Client: The target is a C-type lysozyme inhibitor domain-containing protein from Phormidesmis priestleyi, possibly just one domain of it: MFCLHLCHENTCSQGKAFVATFTQDKAKVTLLDTRQVLRMRQVRSGSGIQYVNAGYHLFSKGKEARIEINNKPAYENCVTP

The starting binder is a nanobody of 122 residues: QVQLQESGGGLVQPGGSLRLSCSASGSLDRILLVGWYRQALGKQRELVANINLSDGFKYIDSVKGRFTISRDNAKNMVYLQMNSLKPEDTAVYFCNALTIDLVGDPDDKEYWGQGTQVTVSS

Folding the sequences together gives this model.
Amino acid sequence: MFCLHLCHENTCSQGKAFVATFTQDKAKVTLLDTRQVLRMRQVRSGSGIQYVNAGYHLFSKGKEARIEINNKPAYENCVTP
Amino acid sequence: QVQLQESGGGLVQPGGSLRLSCSASGSLDRILLVGWYRQALGKQRELVANINLSDGFKYIDSVKGRFTISRDNAKNMVYLQMNSLKPEDTAVYFCNALTIDLVGDPDDKEYWGQGTQVTVSS
């Protein structure tokens, strides 16, 4: 029934979760707690892969991720199964 | 497109139990989240419970320990087991699905069922 092949669900601390899909230099992120959709662009940084939209920053490394909102932690310790 | 149909509502006495079912059909491979909402007469629709891709669940405080959301992916069903029902649980219960658009659409889409009435009364 659910999106099992096309979606990367990230399970985070405090029961939070988000789903991301990636195309080239962009990410579409759905925050499951608020149902908000973020269309983010990849930016290069010296220490990893980062996507941004206004005050939202997604940091991704391997199977781990986190999201900051206005430079404050929001989705922490997120992992893909 | 996703179609949702609720069933299992009815009249029960306080302390009773009901199991609501949500049957899903259509394009089900894009569903991110299925939830139950309720709307009491004269009130705004409120979330009751959600279940996600990884069987993570979330409940509002007033139903924790009494209600359980679950799913059966083989049957395309999501359930809400409601135990220890109280008169304050009286409402129309709606199934909701949040789907992802994998191409170009600015927002994900939501789909709603028609609702099923739950009445808890002596």
């Amino acid at each position: 029934m659910f999106c099992l092949h096309l979606c990367h669900e990230n399970t985070c601390s405090q029961g939070k979760a988000f789903v991301a899909t990636f195309t080239q230099d962009k990410a579409k992120v759905t925050l499951l707690d608020t149902r908000q959709v973020l269309r983010m662009r990849q930016v290069r940084s010296g220490s990893g892969i980062q996507y941004v939209n206004a005050g939202y920053h997604l940091f991704s490394k391997g199977k781990e991720a986190r999201i900051e909102i206005n430079n404050k932690p929001a989705y922490e310790n997120c992992v893909t199964p | 497109q996703v179609q949702l149909q609720e069933s299992g509502g009815g009249l029960v006495q306080p302390g009773g139990s009901l199991r609501l079912s949500c049957s899903a059909s259509g394009s089900l491979d894009r569903i991110l989240l299925v939830g139950w909402y309720r709307q009491a007469l004269g009130k705004q629709r409120e979330l009751v419970a959600n279940i996600n891709l990884s069987d993570g669940f979330k409940y509002i405080d007033s139903v924790k320990g009494r209600f359980t959301i679950s799913r059966d992916n083989a049957k395309n069903m999501v359930y809400l087991q409601m135990n220890s029902l109280k008169p304050e649980d009286t409402a129309v219960y709606f199934c909701n699905a949040l789907t992802i658009d994998l191409v170009g659409d600015p927002d994900d889409k939501e789909y709603w069922g028609q609702g099923t009435q739950v009445t808890v009364s002596s």

Where does it sit?

Consultant: It lies across several target strands and the loop at the target's N-terminus. Numbering runs sequentially along each chain, without an antibody scheme. The structures are computed, and every effect on binding is a judgment drawn from how a predicted interface was rated, with nothing measured.

The binder's CDR1 rests against target Met1, Phe2 and Cys3 and reaches Val19 and Thr30. CDR2 hydrogen-bonds to target Glu9. In CDR3, Asp108 and Glu110 form salt bridges with target Lys28 and Arg35, respectively. I call the best design at any point the template, and each variant is made from it.

Client: What does D29N in CDR1 do?

Consultant: Predicted affinity is essentially unchanged. Binder Asp29 only grazes the target's N-terminal loop, as does Asn29, so the charge seems to matter little. Elsewhere, binder Lys58 gains a salt bridge with target Asp33, and binder Tyr37 stops packing against target Arg35. The starting design remains the template.

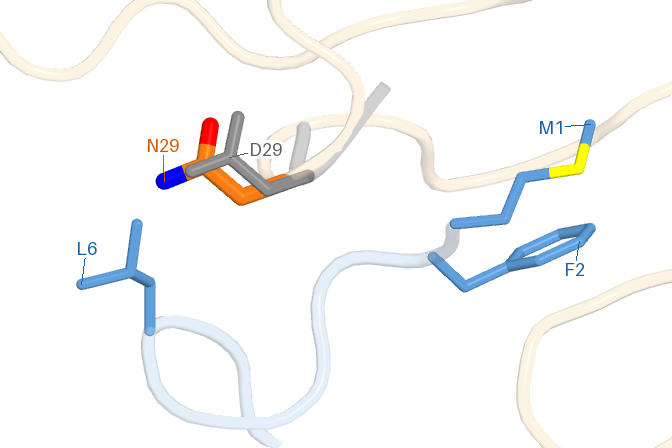
D29N beside target Met1, Phe2 and Leu6, with the old side chain gray, the new one orange and target residues blue. Only one of the repeated predictions is pictured each time, with dashes for its possible hydrogen bonds; some don't hold up in repeat predictions, and the text doesn't count them.

Client: And D29F and R30I in CDR1, with I100L in CDR3?

Consultant: The predicted effect is negative, and the changes are dropped. All three original residues touch the target only lightly. The variant has no reliable modelled placement, so the contacts do not explain the loss.

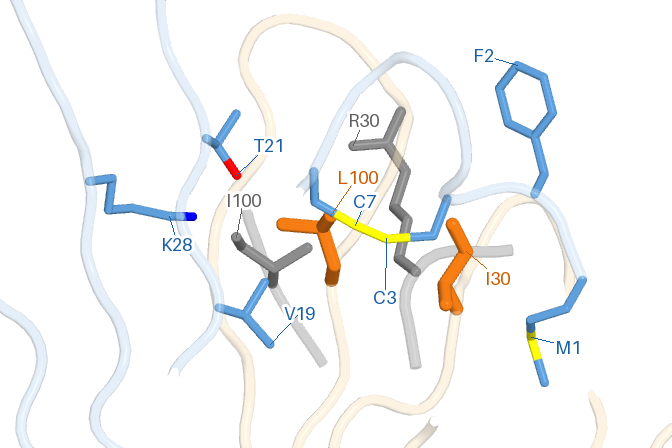
I100L and R30I near target Met1, Phe2, Cys3, Cys7, Val19, Thr21 and Lys28.

Client: What about L98I alone, in CDR3?

Consultant: Predicted affinity decreases. Binder Leu98 lies against target Arg35, and with isoleucine the calculation cannot place the nanobody with confidence. The two side chains are equal in size, which suggests that branching next to the backbone fits poorly here. Leu98 stays.

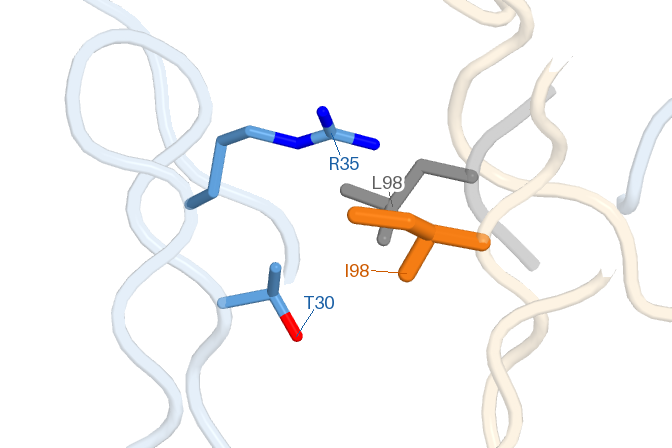
L98I beside target Thr30 and Arg35.

Client: How does G56L in CDR2 fare?

Consultant: It is favored by the calculation and enters the template. Binder Gly56 has no consistent contact, whereas Leu56 reaches target Gly15. Binder Ile31 adds packing against target Met1. Binder Leu53 trades target Cys3 for Leu4 and loses its backbone hydrogen bond to Glu9, while binder Tyr37 loses its packing against target Arg35. The added nonpolar contact plausibly outweighs those losses.

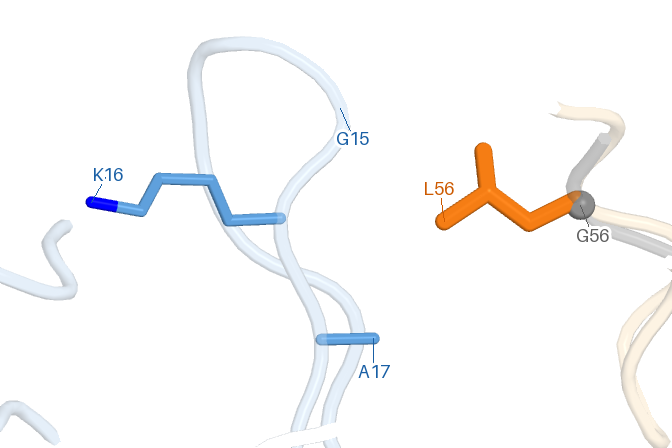
G56L beside target Gly15, Lys16 and Ala17.

Client: What happens with I31A and L33M in CDR1, plus L56Y?

Consultant: Predicted affinity decreases sharply, so the template stands. Binder Ile31 covers target Met1 and Phe2 and pairs its backbone with Cys3. Binder Leu33 touches target Leu32, and binder Leu56 meets target Gly15. No dependable complex emerges for the variant. Alanine would remove much of the packing at position 31, but any of the changes could contribute.

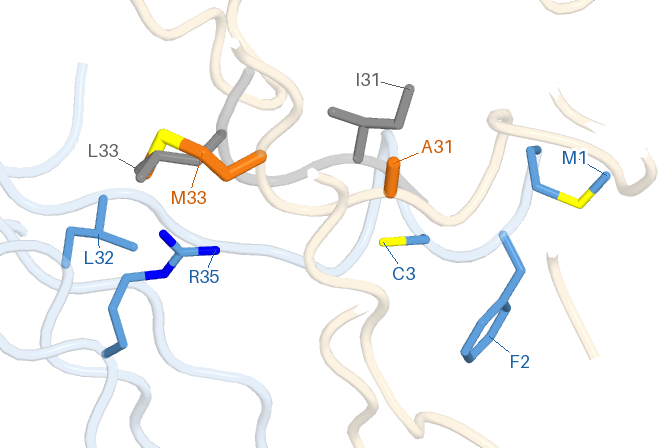
I31A and L33M with target Met1, Phe2, Cys3, Leu32 and Arg35.

Client: And S54P in CDR2, with D105L and D108Q in CDR3?

Consultant: The calculation strongly disfavors them, and none is kept. In the template, Ser54 hydrogen-bonds to target Glu9, the Asp105 backbone bonds to target Lys28, and Asp108 engages target Lys28 and Thr30. The variant's placement is uncertain. Proline lacks both a hydroxyl and a backbone NH, and glutamine cannot form a salt bridge, so two polar anchors may weaken together.

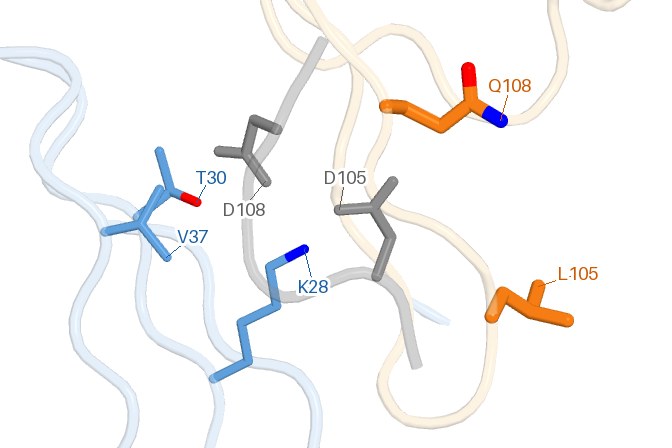
D108Q and D105L laid onto the template's pose, near target Lys28, Thr30 and Val37.

Client: What of D29K, N52L and N96P, one in each CDR?

Consultant: The predicted effect is strongly negative, and the template is retained. Binder Asp29 is peripheral, but Asn52 lies against target Glu9 and binder Asn96 hydrogen-bonds to target Arg35. With no trustworthy pose, I can only infer that leucine suits the acidic neighbor poorly, or that proline removes a bond and distorts the base of CDR3.

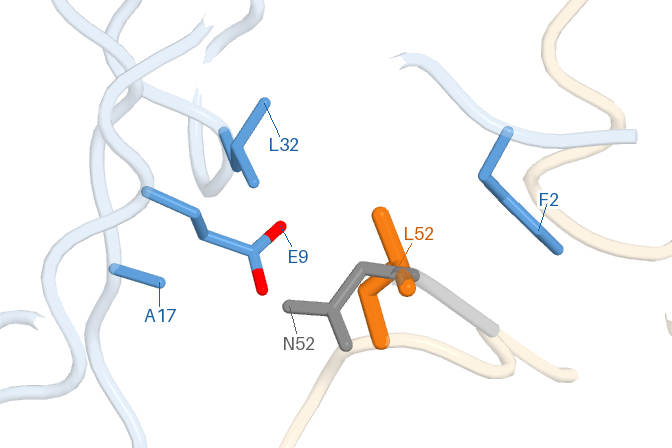
N52L laid onto the template's pose, near target Phe2, Glu9, Ala17 and Leu32.

Client: How about L33G, S54Q and D105Y?

Consultant: Predicted affinity decreases greatly, and this set is discarded. The original binder residues contact target Leu32, Glu9 and Lys28, respectively, while the new contacts cannot be assigned. Glycine removes a packing side chain, and glutamine may be too long to reproduce serine's hydrogen bond, though neither effect is isolated.

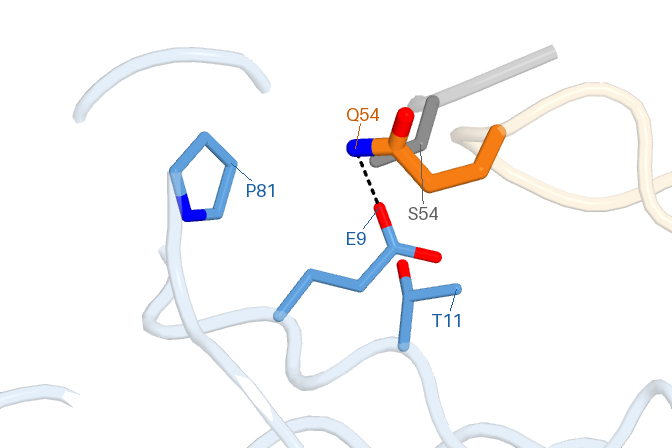
S54Q with target Glu9, Thr11 and Pro81.

Client: What does D29H do by itself?

Consultant: It is disfavored by the calculation, so Asp29 stays. Binder His29 skims target Met1, Phe2 and Cys3 as aspartate does, and also brushes Leu6. Binder Leu53 gains packing against target Glu9, and binder Pro106 gains a backbone bond to target Lys28. These contacts do not account for the decline.

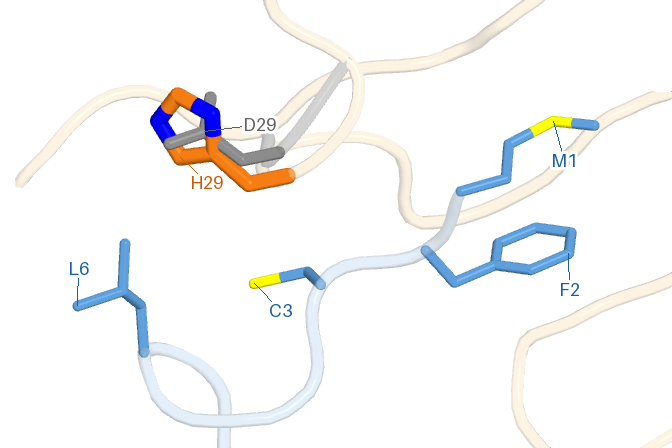
D29H beside target Met1, Phe2, Cys3 and Leu6.

Client: And I31N and L32V in CDR1, together with L56S?

Consultant: They have a large negative predicted effect and are left behind. Binder Ile31 packs against target Met1 and Phe2, binder Leu32 against target Val19 and Thr30, and binder Leu56 against target Gly15. Each replacement is smaller or more polar, so lost hydrophobic contact is a reasonable guess, although the variant gives no clear pose to inspect.

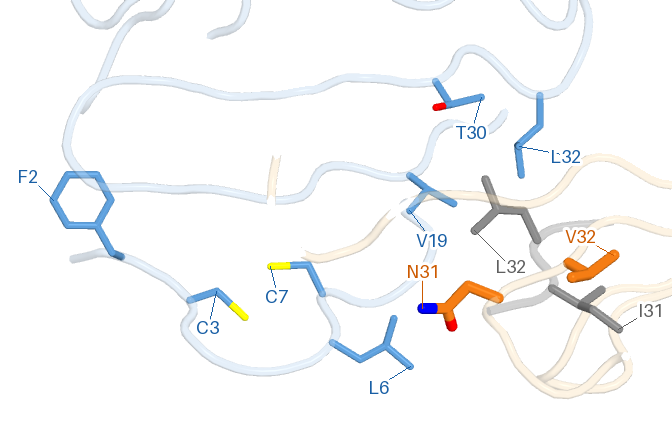
L32V and I31N among target Phe2, Cys3, Leu6, Cys7, Val19, Thr30 and Leu32.

Client: What about L53Q in CDR2, with L98E and D107W in CDR3?

Consultant: This variant is heavily disfavored by the calculation, and the template holds. Binder Leu53 rests on target Phe2 and Leu4, binder Leu98 rests on target Arg35, and binder Asp107 hardly reaches target Lys28. Glutamate near an arginine might look attractive, but no convincing complex forms in the prediction. Making both leucines polar may cost packing, and tryptophan's part is unclear.

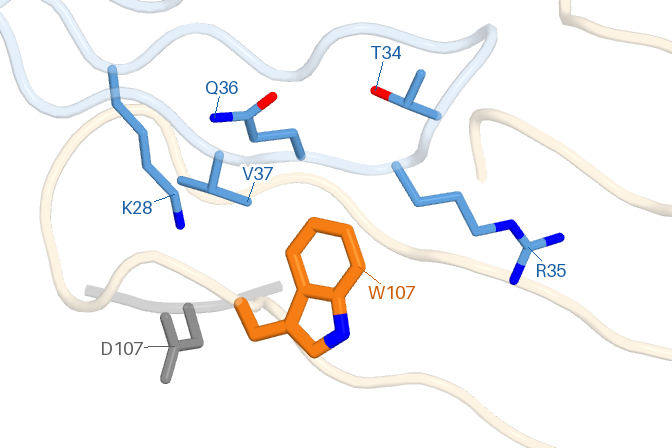
D107W laid onto the template's pose, near target Lys28, Thr34, Arg35, Gln36 and Val37.

Client: How does P106G in CDR3 turn out?

Consultant: Predicted affinity increases, and Gly106 joins Leu56 in the template. Binder Pro106 packs against target Arg39, whereas glycine makes backbone hydrogen bonds to both target Lys28 and Arg39. Its flexibility probably lets the loop turn its backbone toward these basic side chains. Packing is lost between binder Ile100 and target Lys28, and between binder Asp108 and target Thr30.

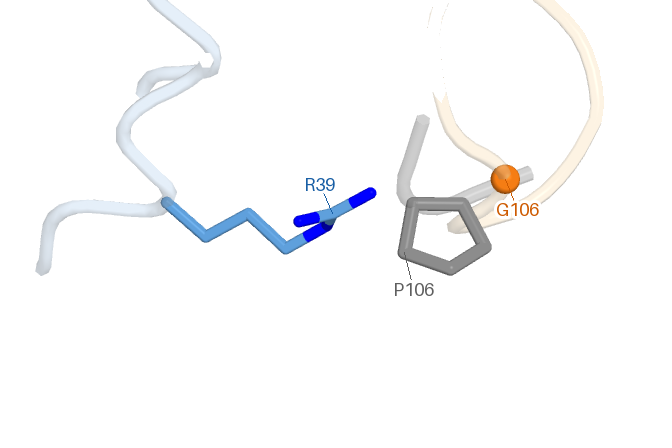
P106G beside target Arg39.

Client: What happens with L32I, N52T and L53M?

Consultant: The predicted effect is positive, and all three are carried forward. Binder Ile32 keeps target Val19 and Thr30 and adds the target's Leu32. Binder Thr52 hydrogen-bonds to target Glu9, which asparagine only rested against. Binder Met53 leaves target Leu4 and spans Phe2, Cys3, Cys7 and Glu9, with a backbone bond to Glu9, perhaps because its flexible chain follows the loop's contour.

Binder Leu33 and Tyr37 also gain packing against target Arg35, and framework Asn76 bonds to the backbone of target Met1. CDR3 gives up some contacts with target Lys28, Val37 and Arg39. No single change can take the credit.

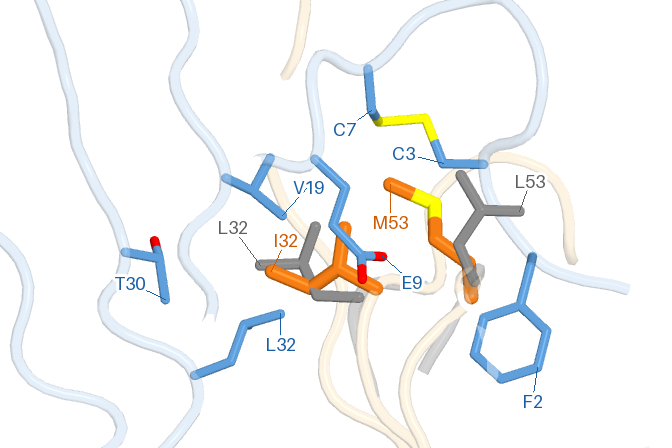
L32I and L53M among target Phe2, Cys3, Cys7, Glu9, Val19, Thr30 and Leu32.

Client: And I32E, D107Y and D108E?

Consultant: Predicted affinity decreases steeply, so none is adopted. Binder Glu32 still touches target Val19, but loses Thr30 and Leu32 and brings a negative charge close to target Glu9. Binder Tyr107 forfeits the salt bridge that Asp107 now makes with target Arg39, while binder Glu108 preserves the bonds to target Lys28 and Thr30. The pose shifts, and CDR1 loses its backbone pairing with target Phe2 and Cys3. Repulsion and the missing salt bridge are both plausible causes.

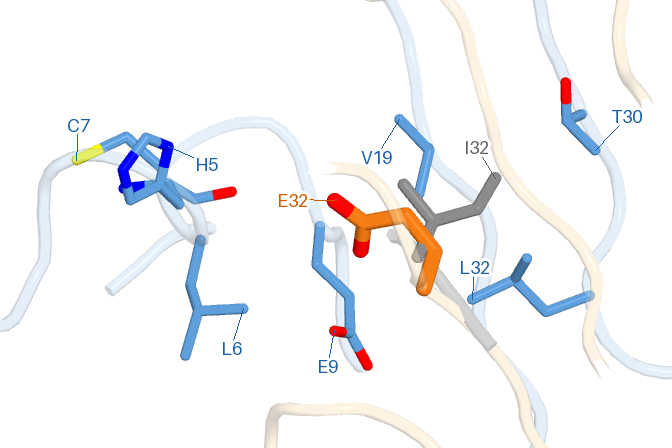
I32E near target His5, Leu6, Cys7, Glu9, Val19, Thr30 and Leu32.

Client: What of L28T, T52A and D101S, spread over the three CDRs?

Consultant: The calculation disfavors them, leaving the template as it is. Binder Thr28 retains leucine's contacts with target Met1 and Phe2, and binder position 101 is marginal either way. Binder Ala52 loses the hydrogen bond to target Glu9 and the packing against target Leu32. That is the most direct loss, though packing against target Arg35 and Thr11 also diminishes.

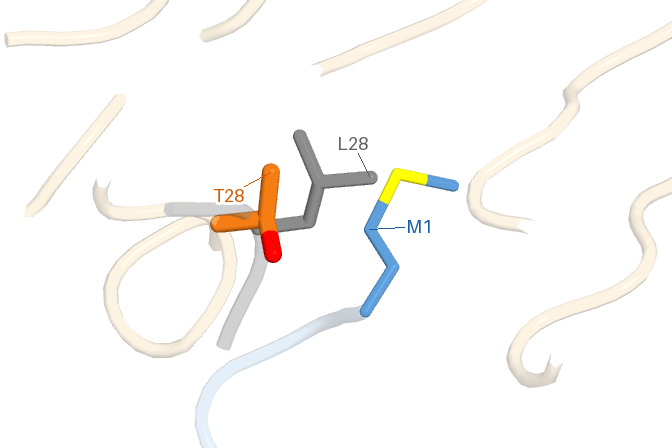
L28T beside target Met1.

Client: How do D29F, R30W and M53I fare?

Consultant: Their predicted effect is negative, and they are not kept. Binder Phe29 and Trp30 turn glancing contacts into packing on the target's N-terminal loop. However, binder Ile53 lacks methionine's contacts with target Phe2 and Cys7, and binder Leu28 and Asn76 lose their hydrogen bonds to that loop's backbone. The extra aromatic contact apparently fails to make up for the disturbed fit.

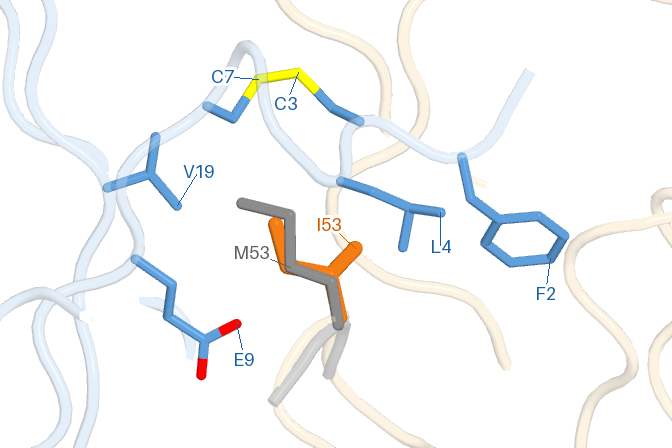
M53I among target Phe2, Cys3, Leu4, Cys7, Glu9 and Val19.

Client: What does L98H do?

Consultant: Predicted affinity decreases, so Leu98 remains. Histidine only brushes target Thr30 and Arg35, where leucine packs against Arg35. A new hydrogen bond from binder Asn50 to that arginine seems insufficient compensation. Together with L98I, this suggests that leucine's particular shape matters.

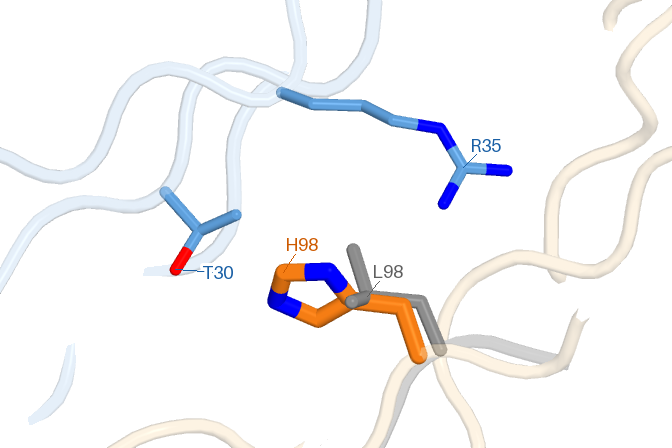
L98H beside target Thr30 and Arg35.

Client: And D29N, R30I and V34I, all in CDR1?

Consultant: The predicted effect is about neutral, and the template is unchanged. Binder positions 29 and 30 stay at the fringe of the interface, and Ile34 meets target Phe2 as valine does. Binder Ile31 and Asn76 lose contacts with target Met1, at no evident net cost.

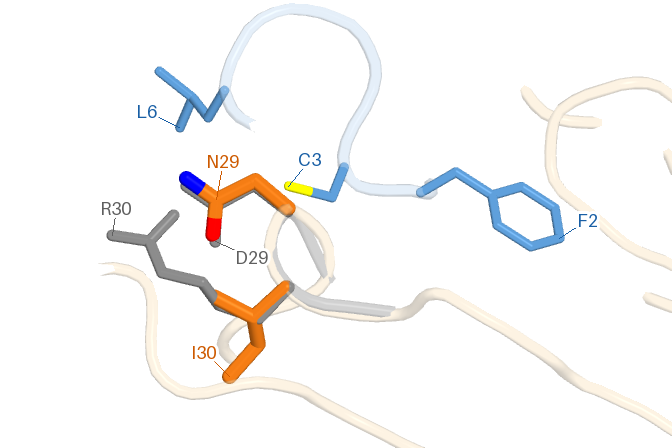
D29N and R30I near target Phe2, Cys3 and Leu6.

Client: What about K58R in CDR2?

Consultant: Predicted affinity stays about level, so Lys58 is retained. Lysine hydrogen-bonds to the backbone of target Asp33. Arginine does too, while also bonding to the backbone of target Leu32 and packing against Asp33. Other packing contacts come and go, and the additions bring no clear benefit.

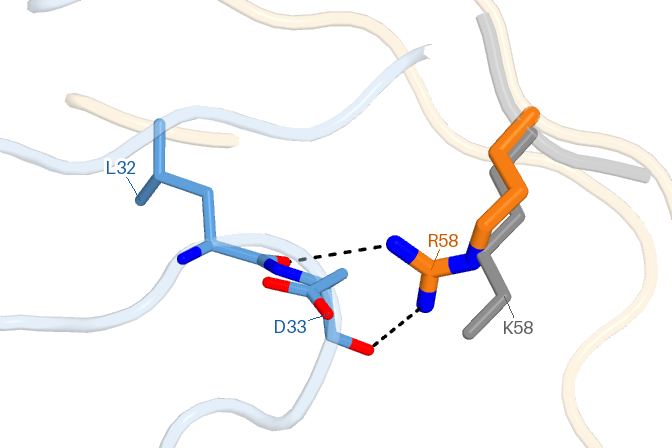
K58R beside target Leu32 and Asp33.

Client: Which design comes out best overall?

Consultant: It is the template carrying L32I, N52T, L53M, G56L and P106G: QVQLQESGGGLVQPGGSLRLSCSASGSLDRIILVGWYRQALGKQRELVANITMSDLFKYIDSVKGRFTISRDNAKNMVYLQMNSLKPEDTAVYFCNALTIDLVGDGDDKEYWGQGTQVTVSS

The calculation favors it strongly over the start, although confidence in its modelled interface is only moderate. In this complex, binder Leu56 rests against target Thr11.

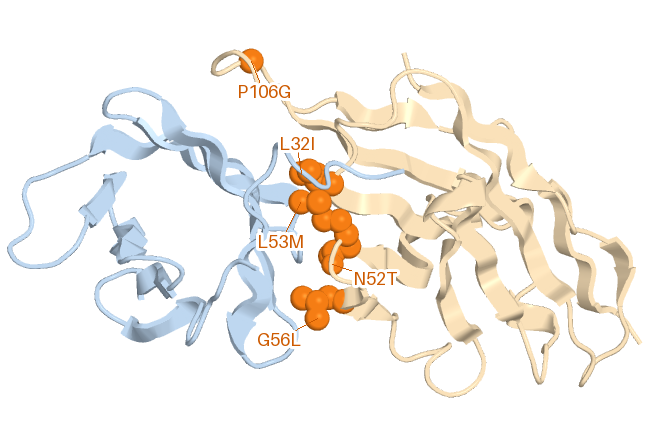
The whole final complex, with the target pale blue, the binder pale orange and the side chains that differ from the start as orange spheres.

Client: What does this target want from a binder?

Consultant: The predictions favor nonpolar side chains around target Met1, Phe2 and Cys3, supplied by binder Leu28, Ile31, Val34 and Met53, with CDR1's backbone pairing intact. They favor a hydrophobic residue at binder position 32, over target Val19 and Thr30, and leucine over glycine at binder position 56. Target Glu9 is met by small hydroxyl side chains, binder Thr52 and Ser54.

In CDR3, the favored design sets Asp107, Asp108 and Glu110 against target Arg39, Lys28 and Arg35, respectively. It has a flexible glycine at binder position 106 and leucine at 98, against target Arg35.

The predictions argue against isoleucine or histidine at binder position 98. Less certainly, since those changes come in groups, they argue against an acid near target Glu9, shrinking the hydrophobic anchors or making them polar, and removing CDR3's salt bridges. No variant that alters the peripheral binder positions 29 or 30 improves predicted affinity.